The target, an HNH nuclease domain-containing protein from the Terrabacteria group, poses a problem of mixed chemistry. Its site sets nonpolar helical surface among charged side chains and polar loops, so a binder must cover the former while accommodating the latter. The starting design is an 80-residue helical minibinder.

Target sequence: MGNKNIKTSKKEIVDYWFSIVDECGLSVDASEAHERCWRCGCEMSLERCHIIPDSLGGEDKASNLVLLCKRCHLENPNIADKDVMWDWLRAYGTSLYDIFWVKQGMKEYEFIYGKSVEEEFAERSITDVNHFDKIVKEQMRKTIFHFGHPYLNSATMAGVFRVSLKMWDKVN

Starting binder sequence: MSEDEREARAELREIFREARRRGRSEFGEDSEDRREIRSRILSVARTKVRRLRRSGASAEEIARALIIVLFALIAFDFFF

Computed backbone of the complex, before any changes:
């Protein structure tokens, strides 16, 4: 069931939820919840997404709707349960805007290499974050080409951190 | 979440809220406005490292604080 069948407005959805939730720790706050995805926090076109799916009895009401970008909507929980959607959103909350894919990349890094980027920094005693950021920016520029259409995912960002650490080791 | 991590996140959130209010168009490549914001983000790192070292914090505690600042630099450089 697509967004065109939903009559509840995005404004109604934002007003309902952000009058009752604690926005601390979420990817968005009330001021930006109408234009940023509630999972990833990215400024994107938003879709109205059922908490309990329409096909499983979910209603067209603000209390059963959230706002997600297309990418996050494809990944959302699709299950007849009133709590799982918000559990998922809170688990992915970034608390700091625009860092979702960087954060996901560091989680993916730890999964792939068995060691966190934090641990890699500690082992190398890296404290010059400006220098490390310049290395990361160079690797990201090589990887991400098109303005306003970044090709970011967790695996790519993990790779960016891996190569950046290799480059750090060559000059330090 | 450690107290130092919580403090760093709060400071960076305020910087990002200000940057959003001013708008992306103010932060052209090599602009003075961009350098100002980056300087403030980097200042968080310098302050937190200095404080953590004086308190005897572990290398891991220092790294956690630095990673938060790195997140902010990457996000700012890429999305603004």
């Amino acid at each position: 069931m697509g967004n065109k069948n939903i009559k509840t407005s995005k404004k109604e959805i934002v007003d309902y939820w952000f009058s009752i939730v604690d926005e601390c720790g979420l990817s968005v706050d009330a001021s930006e919840a109408h234009e940023r995805c509630w999972r990833c926090g990215c400024e994107m076109s938003l879709e109205r997404c059922h908490i309990i799916p329409d096909s499983l009895g979910g209603e067209d009401k603000a209390s059963n709707l959230v706002l997600l970008c297309k990418r996050c909507h494809l990944e959302n929980p699709n299950i007849a349960d009133k709590d799982v959607m918000w559990d998922w959103l809170r688990a992915y909350g970034t608390s700091l805007y625009d860092i979702f894919w960087v954060k996901q990349g560091m989680k993916e890094y730890e999964f792939i290499y068995g060691k966190s980027v934090e641990e890699e920094f500690a082992e190398r005693s890296i404290t010059d974050v400006n220098h490390f950021d310049k290395i990361v920016k160079e690797q990201m520029r090589k990887t991400i080409f098109h303005f306003g259409h970044p090709y970011l995912n967790s695996a790519t960002m993990a790779g960016v951190f891996r190569v950046s650490l290799k480059m750090w080791d060559k000059v330090n | 979440m450690s107290e130092d991590e919580r403090e760093a996140r709060a400071e960076l959130r305020e910087i990002f809220r200000e940057a959003r209010r001013r708008g992306r168009s103010e932060f052209g490549e090599d602009s003075e406005d961009r350098r100002e914001i980056r300087s403030r983000i980097l200042s968080v790192a310098r302050t937190k490292v200095r404080r953590l070292r004086r308190s005897g914090a572990s290398a891991e505690e220092i790294a956690r604080a630095l990673i938060i600042v790195l997140f902010a630099l990457i996000a700012f450089d890429f999305f603004f």

All structures, and all gains, losses and ties, are computed estimates rather than measurements. Each step edits the parent, meaning the best binder so far, and is compared with it.

## Step 1: Position 45

Ala45 to Met, in the binder's second helix, draws a predicted verdict of worse. Alanine only grazes the target's Val129, whereas methionine rests against it. The added contact does not explain the loss, and the edit is dropped.

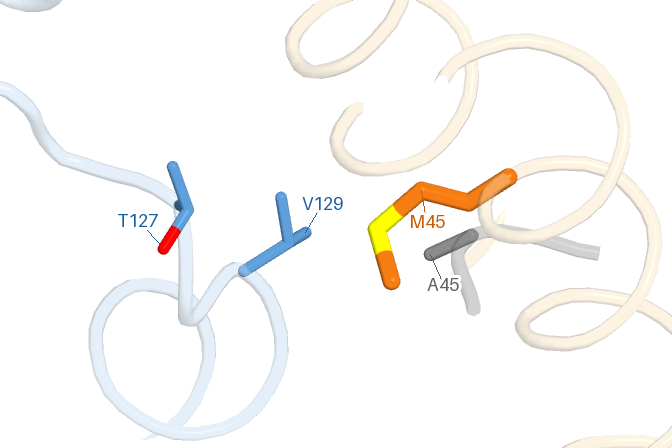
Ala45 to Met near the target's Thr127 and Val129, with the old side chain gray, the new one orange and target residues blue. Here and below, any dashes link polar atoms that lie close in one sampled model; only those that persist from model to model count as bonds in the text.

## Step 2: Position 78

Compared with the parent, the binder carrying Phe78 to Leu shows a loss of predicted affinity. Near the end of the third helix, phenylalanine spans the target's Met140, Ile144, Pro150 and Leu152. Leucine reaches only Met140, which the binder's Ile74 no longer touches. This broad nonpolar patch seems to need the ring's reach, and Phe78 stays.

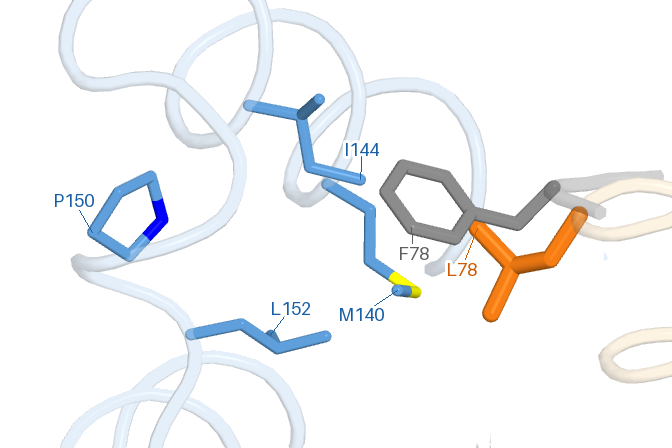
Phe78 to Leu beside the target's Met140, Ile144, Pro150 and Leu152.

## Step 3: Positions 67 and 71

With Ile67 to Val and Phe71 to Ser introduced in the third helix, predicted affinity rises. Valine keeps isoleucine's contacts with the target's Met106, Glu118 and Phe121 and adds Val117. Serine retains the target's Ile99 but gives up Val102, Lys103 and Met106. Smaller side chains may let the helix settle more comfortably, though neither edit can be credited alone. Both are carried forward.

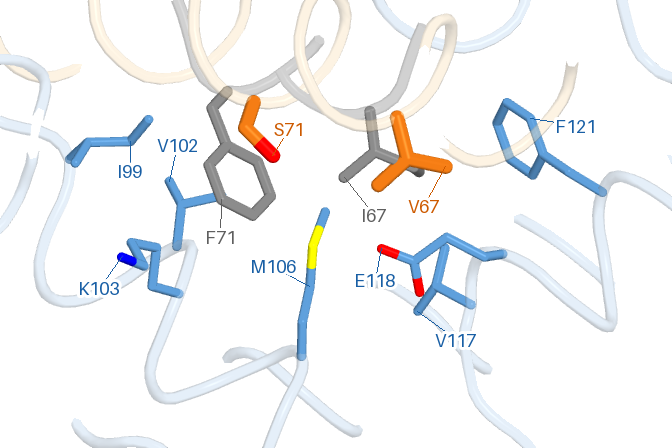
Ile67 to Val and Phe71 to Ser among the target's Ile99, Val102, Lys103, Met106, Val117, Glu118 and Phe121.

## Step 4: Position 59

With Ala59 to Leu installed, the binder is expected to prove about equivalent to its parent. Alanine, early in the third helix, skims the target's Ala122, and leucine adds only a glancing contact with Ser125. The extra bulk probably buries little surface, and the parent stands.

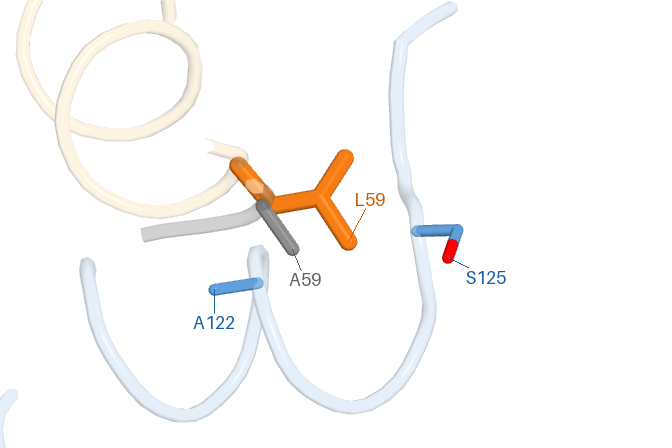
Ala59 to Leu near the target's Ala122 and Ser125.

## Step 5: Position 16

For Phe16 to Glu, in the first helix, the prediction is little difference. Phenylalanine lies against the target's Tyr97. Glutamate keeps that contact and hydrogen-bonds to the tyrosine's backbone, but brings negative charge close to the target's Asp98. These effects may cancel, and the edit is not kept.

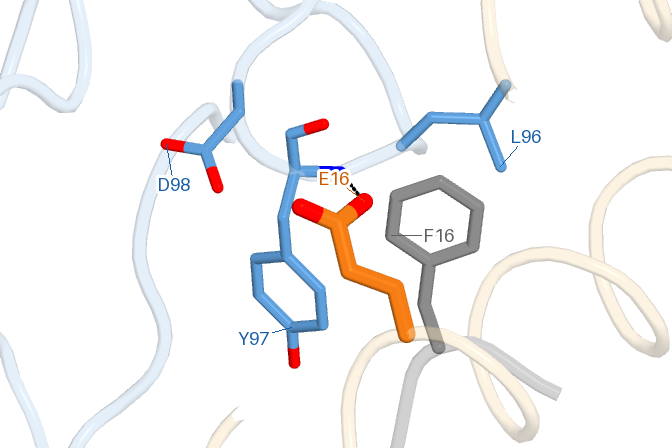
Phe16 to Glu beside the target's Leu96, Tyr97 and Asp98.

## Step 6: Position 9

Relative to the parent, the binder carrying Arg9 to Glu gains predicted affinity. Both side chains hydrogen-bond from the first helix to the target's Ser95, but arginine sits near the like-charged Lys103, while glutamate leans on Leu96. Relief of repulsion is a plausible cause, even though the binder's Arg17 and Arg20 lose salt bridges to the target's Asp29 and Glu32, respectively. Glu9 joins the parent.

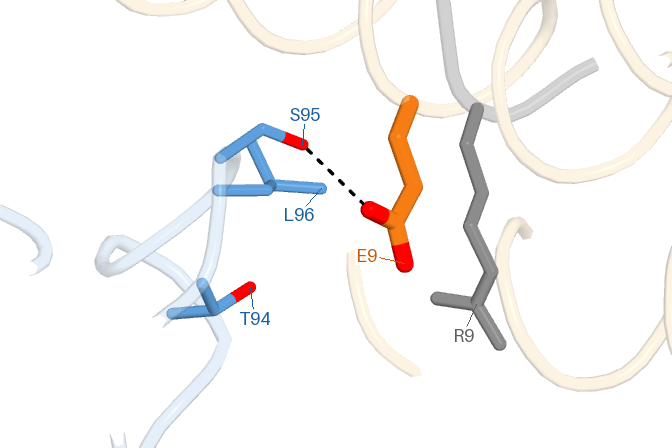
Arg9 to Glu beside the target's Thr94, Ser95 and Leu96.

## Step 7: Position 20

With Arg20 to Glu introduced, predicted affinity holds roughly steady. This first-helix arginine touches the target's Tyr97 and pairs with Asp98, but lies near Arg36. Glutamate instead pairs with the target's Arg36 and approaches the acidic Glu43 and Asp98, while the binder's Arg17 takes over the bridge to Asp98. Either charge apparently meets both attraction and repulsion, and Arg20 is retained.

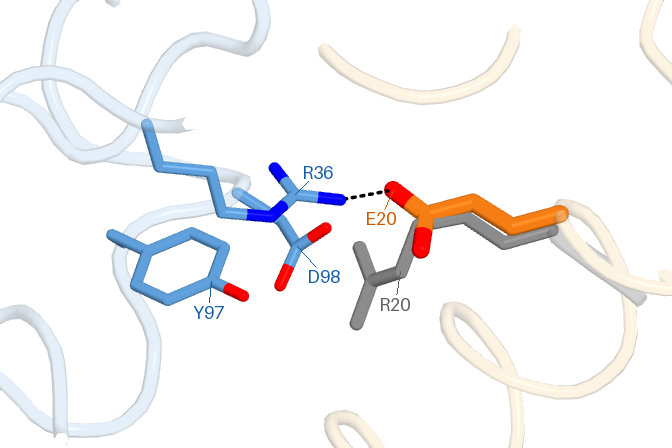
Arg20 to Glu near the target's Arg36, Tyr97 and Asp98.

## Step 8: Positions 9 and 53

With Glu9 to Arg and Arg53 to Lys installed, the model expects an inferior binder. Arg9 again approaches the target's Lys103 and loses glutamate's contacts with Ser95 and Leu96. In the second helix, Lys53 gives up arginine's faint contact with the target's Thr127. Step 6 makes the restored Arg9 the likelier cause, although Lys53 may contribute. Both edits are dropped.

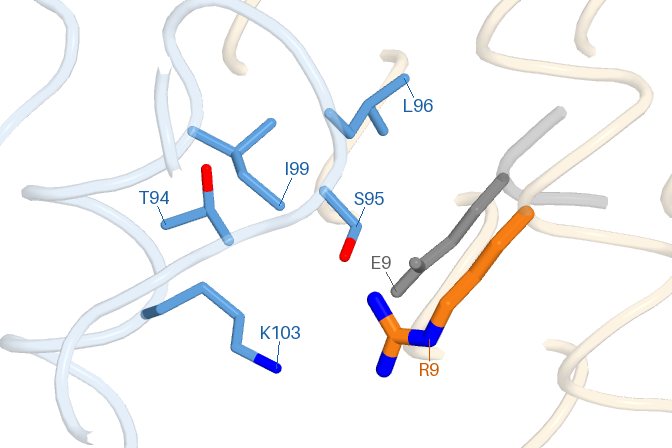
Glu9 to Arg and Arg53 to Lys, with the target's Thr94, Ser95, Leu96, Ile99 and Lys103 drawn.

## Step 9: Position 79

Phe79 to Trp is computed to make little difference. At the end of the third helix, the larger ring exchanges the target's Leu152 for Cys42, and the binder's Glu9 loses its hydrogen bond to the target's Ser95. Tryptophan seems to relocate contact without improving it, so the parent is unchanged.

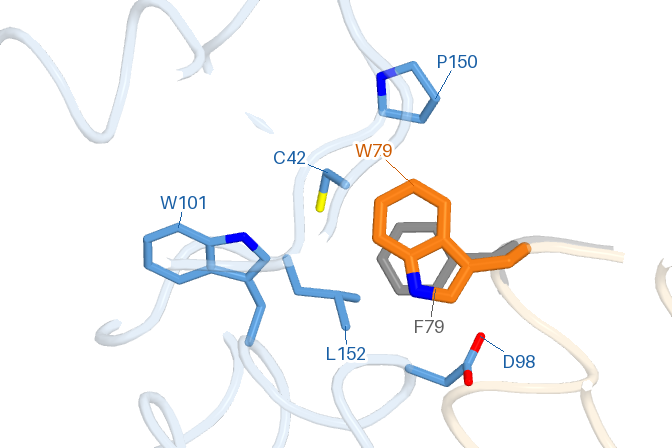
Phe79 to Trp near the target's Cys42, Asp98, Trp101, Pro150 and Leu152.

## Step 10: Positions 13 and 67

Against the parent, the binder carrying Arg13 to Ser and Val67 to His shows lower predicted affinity. Ser13, in the first helix, keeps arginine's contact with the target's Ser95 and adds a hydrogen bond. His67 hydrogen-bonds to the target's Glu118 but abandons Met106, Val117 and Phe121. Lost nonpolar packing may outweigh the new bonds, though the edits are not tested separately. Neither is kept.

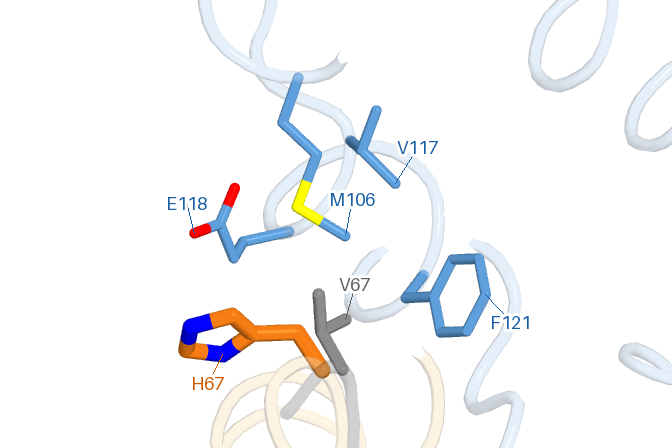
Val67 to His beside the target's Met106, Val117, Glu118 and Phe121.

## Step 11: Positions 63 and 75

With Ala63 to Pro and Ala75 to Gly introduced, predicted affinity falls. Pro63 keeps the target's Glu118 and Ala122 but loses Phe121. Gly75 only brushes the target's Asp98 and Ile99, where alanine sat against Ile99. Proline and glycine also tend to destabilize helices, so either could unsettle the binder's third helix. Both alanines stay.

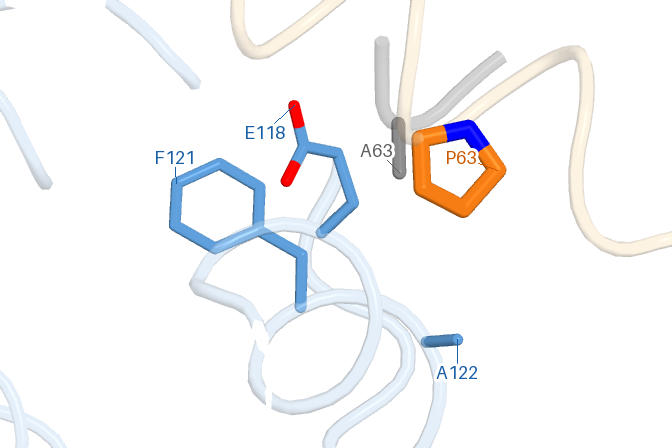
Ala63 to Pro beside the target's Glu118, Phe121 and Ala122.

## Step 12: Position 9

With Glu9 to His installed, the binder is expected to match its parent approximately. Histidine preserves both the hydrogen bond to the target's Ser95 and the contact with Leu96. Since histidine is mostly neutral, the gain in step 6 probably reflects removing arginine's charge or reaching Leu96, more than acquiring an acid. Glu9 is retained.

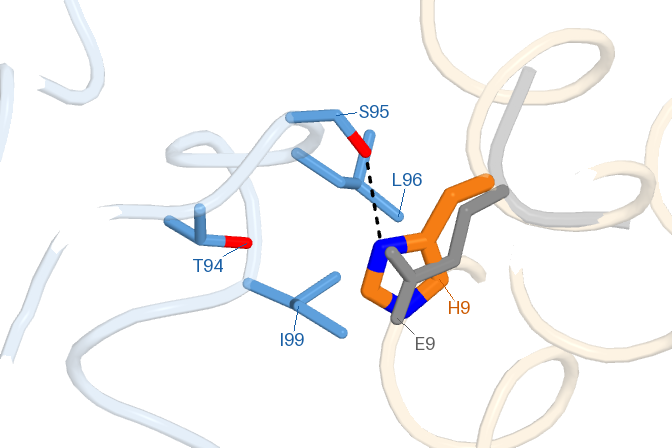
Glu9 to His near the target's Thr94, Ser95, Leu96 and Ile99.

## Step 13: Positions 59 and 67

For Ala59 to Glu with Val67 to Phe, the prediction is far worse. Glu59 makes only marginal contact with the target's Ala122, Ser125 and Thr127. Phe67 meets the same partners as valine, but the binder's Ala63 and Leu66 lose the target's Glu118 and Phe121, respectively. The ring may wedge the helix away, though the new charge at position 59 could share responsibility. Both edits are discarded.

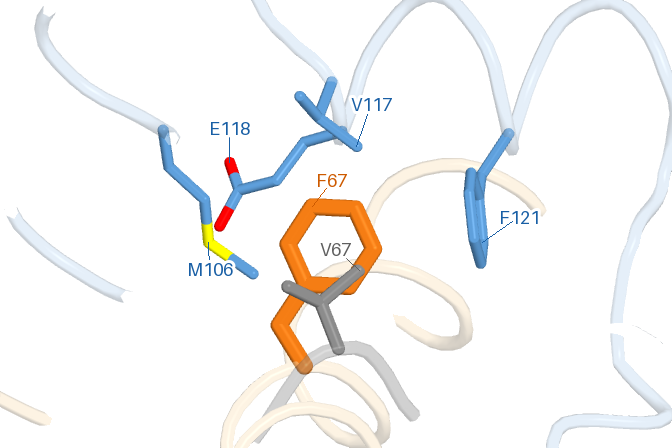
Val67 to Phe beside the target's Met106, Val117, Glu118 and Phe121.

## Step 14: Position 75

In comparison to the parent, the binder carrying Ala75 to Asp loses predicted affinity. Aspartate still touches the target's Ile99 but now presses against the like-charged Asp98. The binder's Ile74 loses the target's Met140, and its Phe78 loses Tyr151 and Leu152. Repulsion plausibly disturbs the packing at this end of the helix, and Ala75 stays.

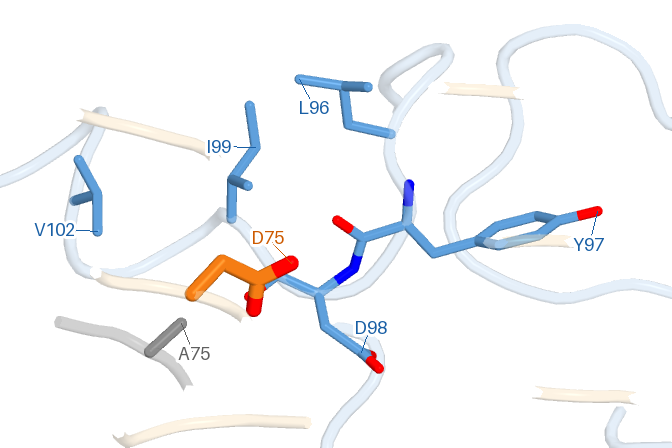
Ala75 to Asp near the target's Leu96, Tyr97, Asp98, Ile99 and Val102.

## Step 15: Positions 70 and 79

With Leu70 to Met and Phe79 to Tyr introduced, predicted affinity stays about level. Midway along the third helix, Met70 keeps the target's Phe121 and Phe132, trading Val129 and Asp133 for Phe161. Tyr79 meets the target's Leu152 as phenylalanine does. The pair appears to preserve comparable packing and is not adopted.

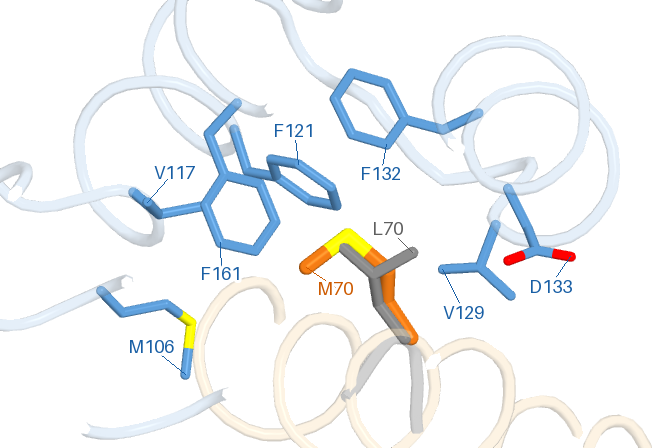
Leu70 to Met among the target's Met106, Val117, Phe121, Val129, Phe132, Asp133 and Phe161.

## The resulting design

The best design is that of step 6, carrying Arg9 to Glu, Ile67 to Val and Phe71 to Ser. It is predicted to bind far better than the start, and its interface is modelled with confidence.

Final binder sequence: MSEDEREAEAELREIFREARRRGRSEFGEDSEDRREIRSRILSVARTKVRRLRRSGASAEEIARALVIVLSALIAFDFFF

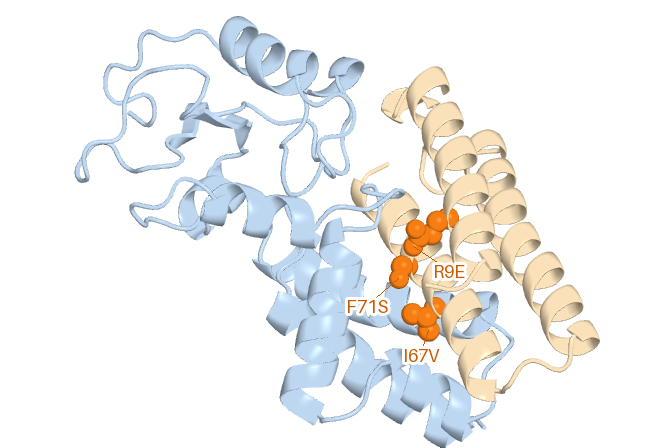
The whole final complex, with the target pale blue, the binder pale orange and side chains that differ from the start as orange spheres.

## What the predictions favor

The binder's third helix carries most of the interface. The predictions favor a broad aromatic side chain at position 78, over the target's Met140, Pro150 and Leu152, and compact Val67 paired with small Ser71. Between these, the binder's Leu70 and Ile74 cover nonpolar target residues including Phe121, Phe132, Val136 and Phe161, although Ile74 is never varied.

In the first helix, position 9 does best with glutamate or histidine, which bond to the target's Ser95 and touch Leu96 without placing arginine's charge near Lys103. The binder's Arg38, also untested, forms a salt bridge with the target's Asp133. Binder positions 16, 20, 59 and 79 tolerate the single edits tried.

The predictions disfavor methionine at binder position 45, leucine at 78 and aspartate at 75, beside the target's Asp98. Less certainly, because the evidence comes from paired edits, they also argue against rings at position 67 and against proline or glycine within the third helix.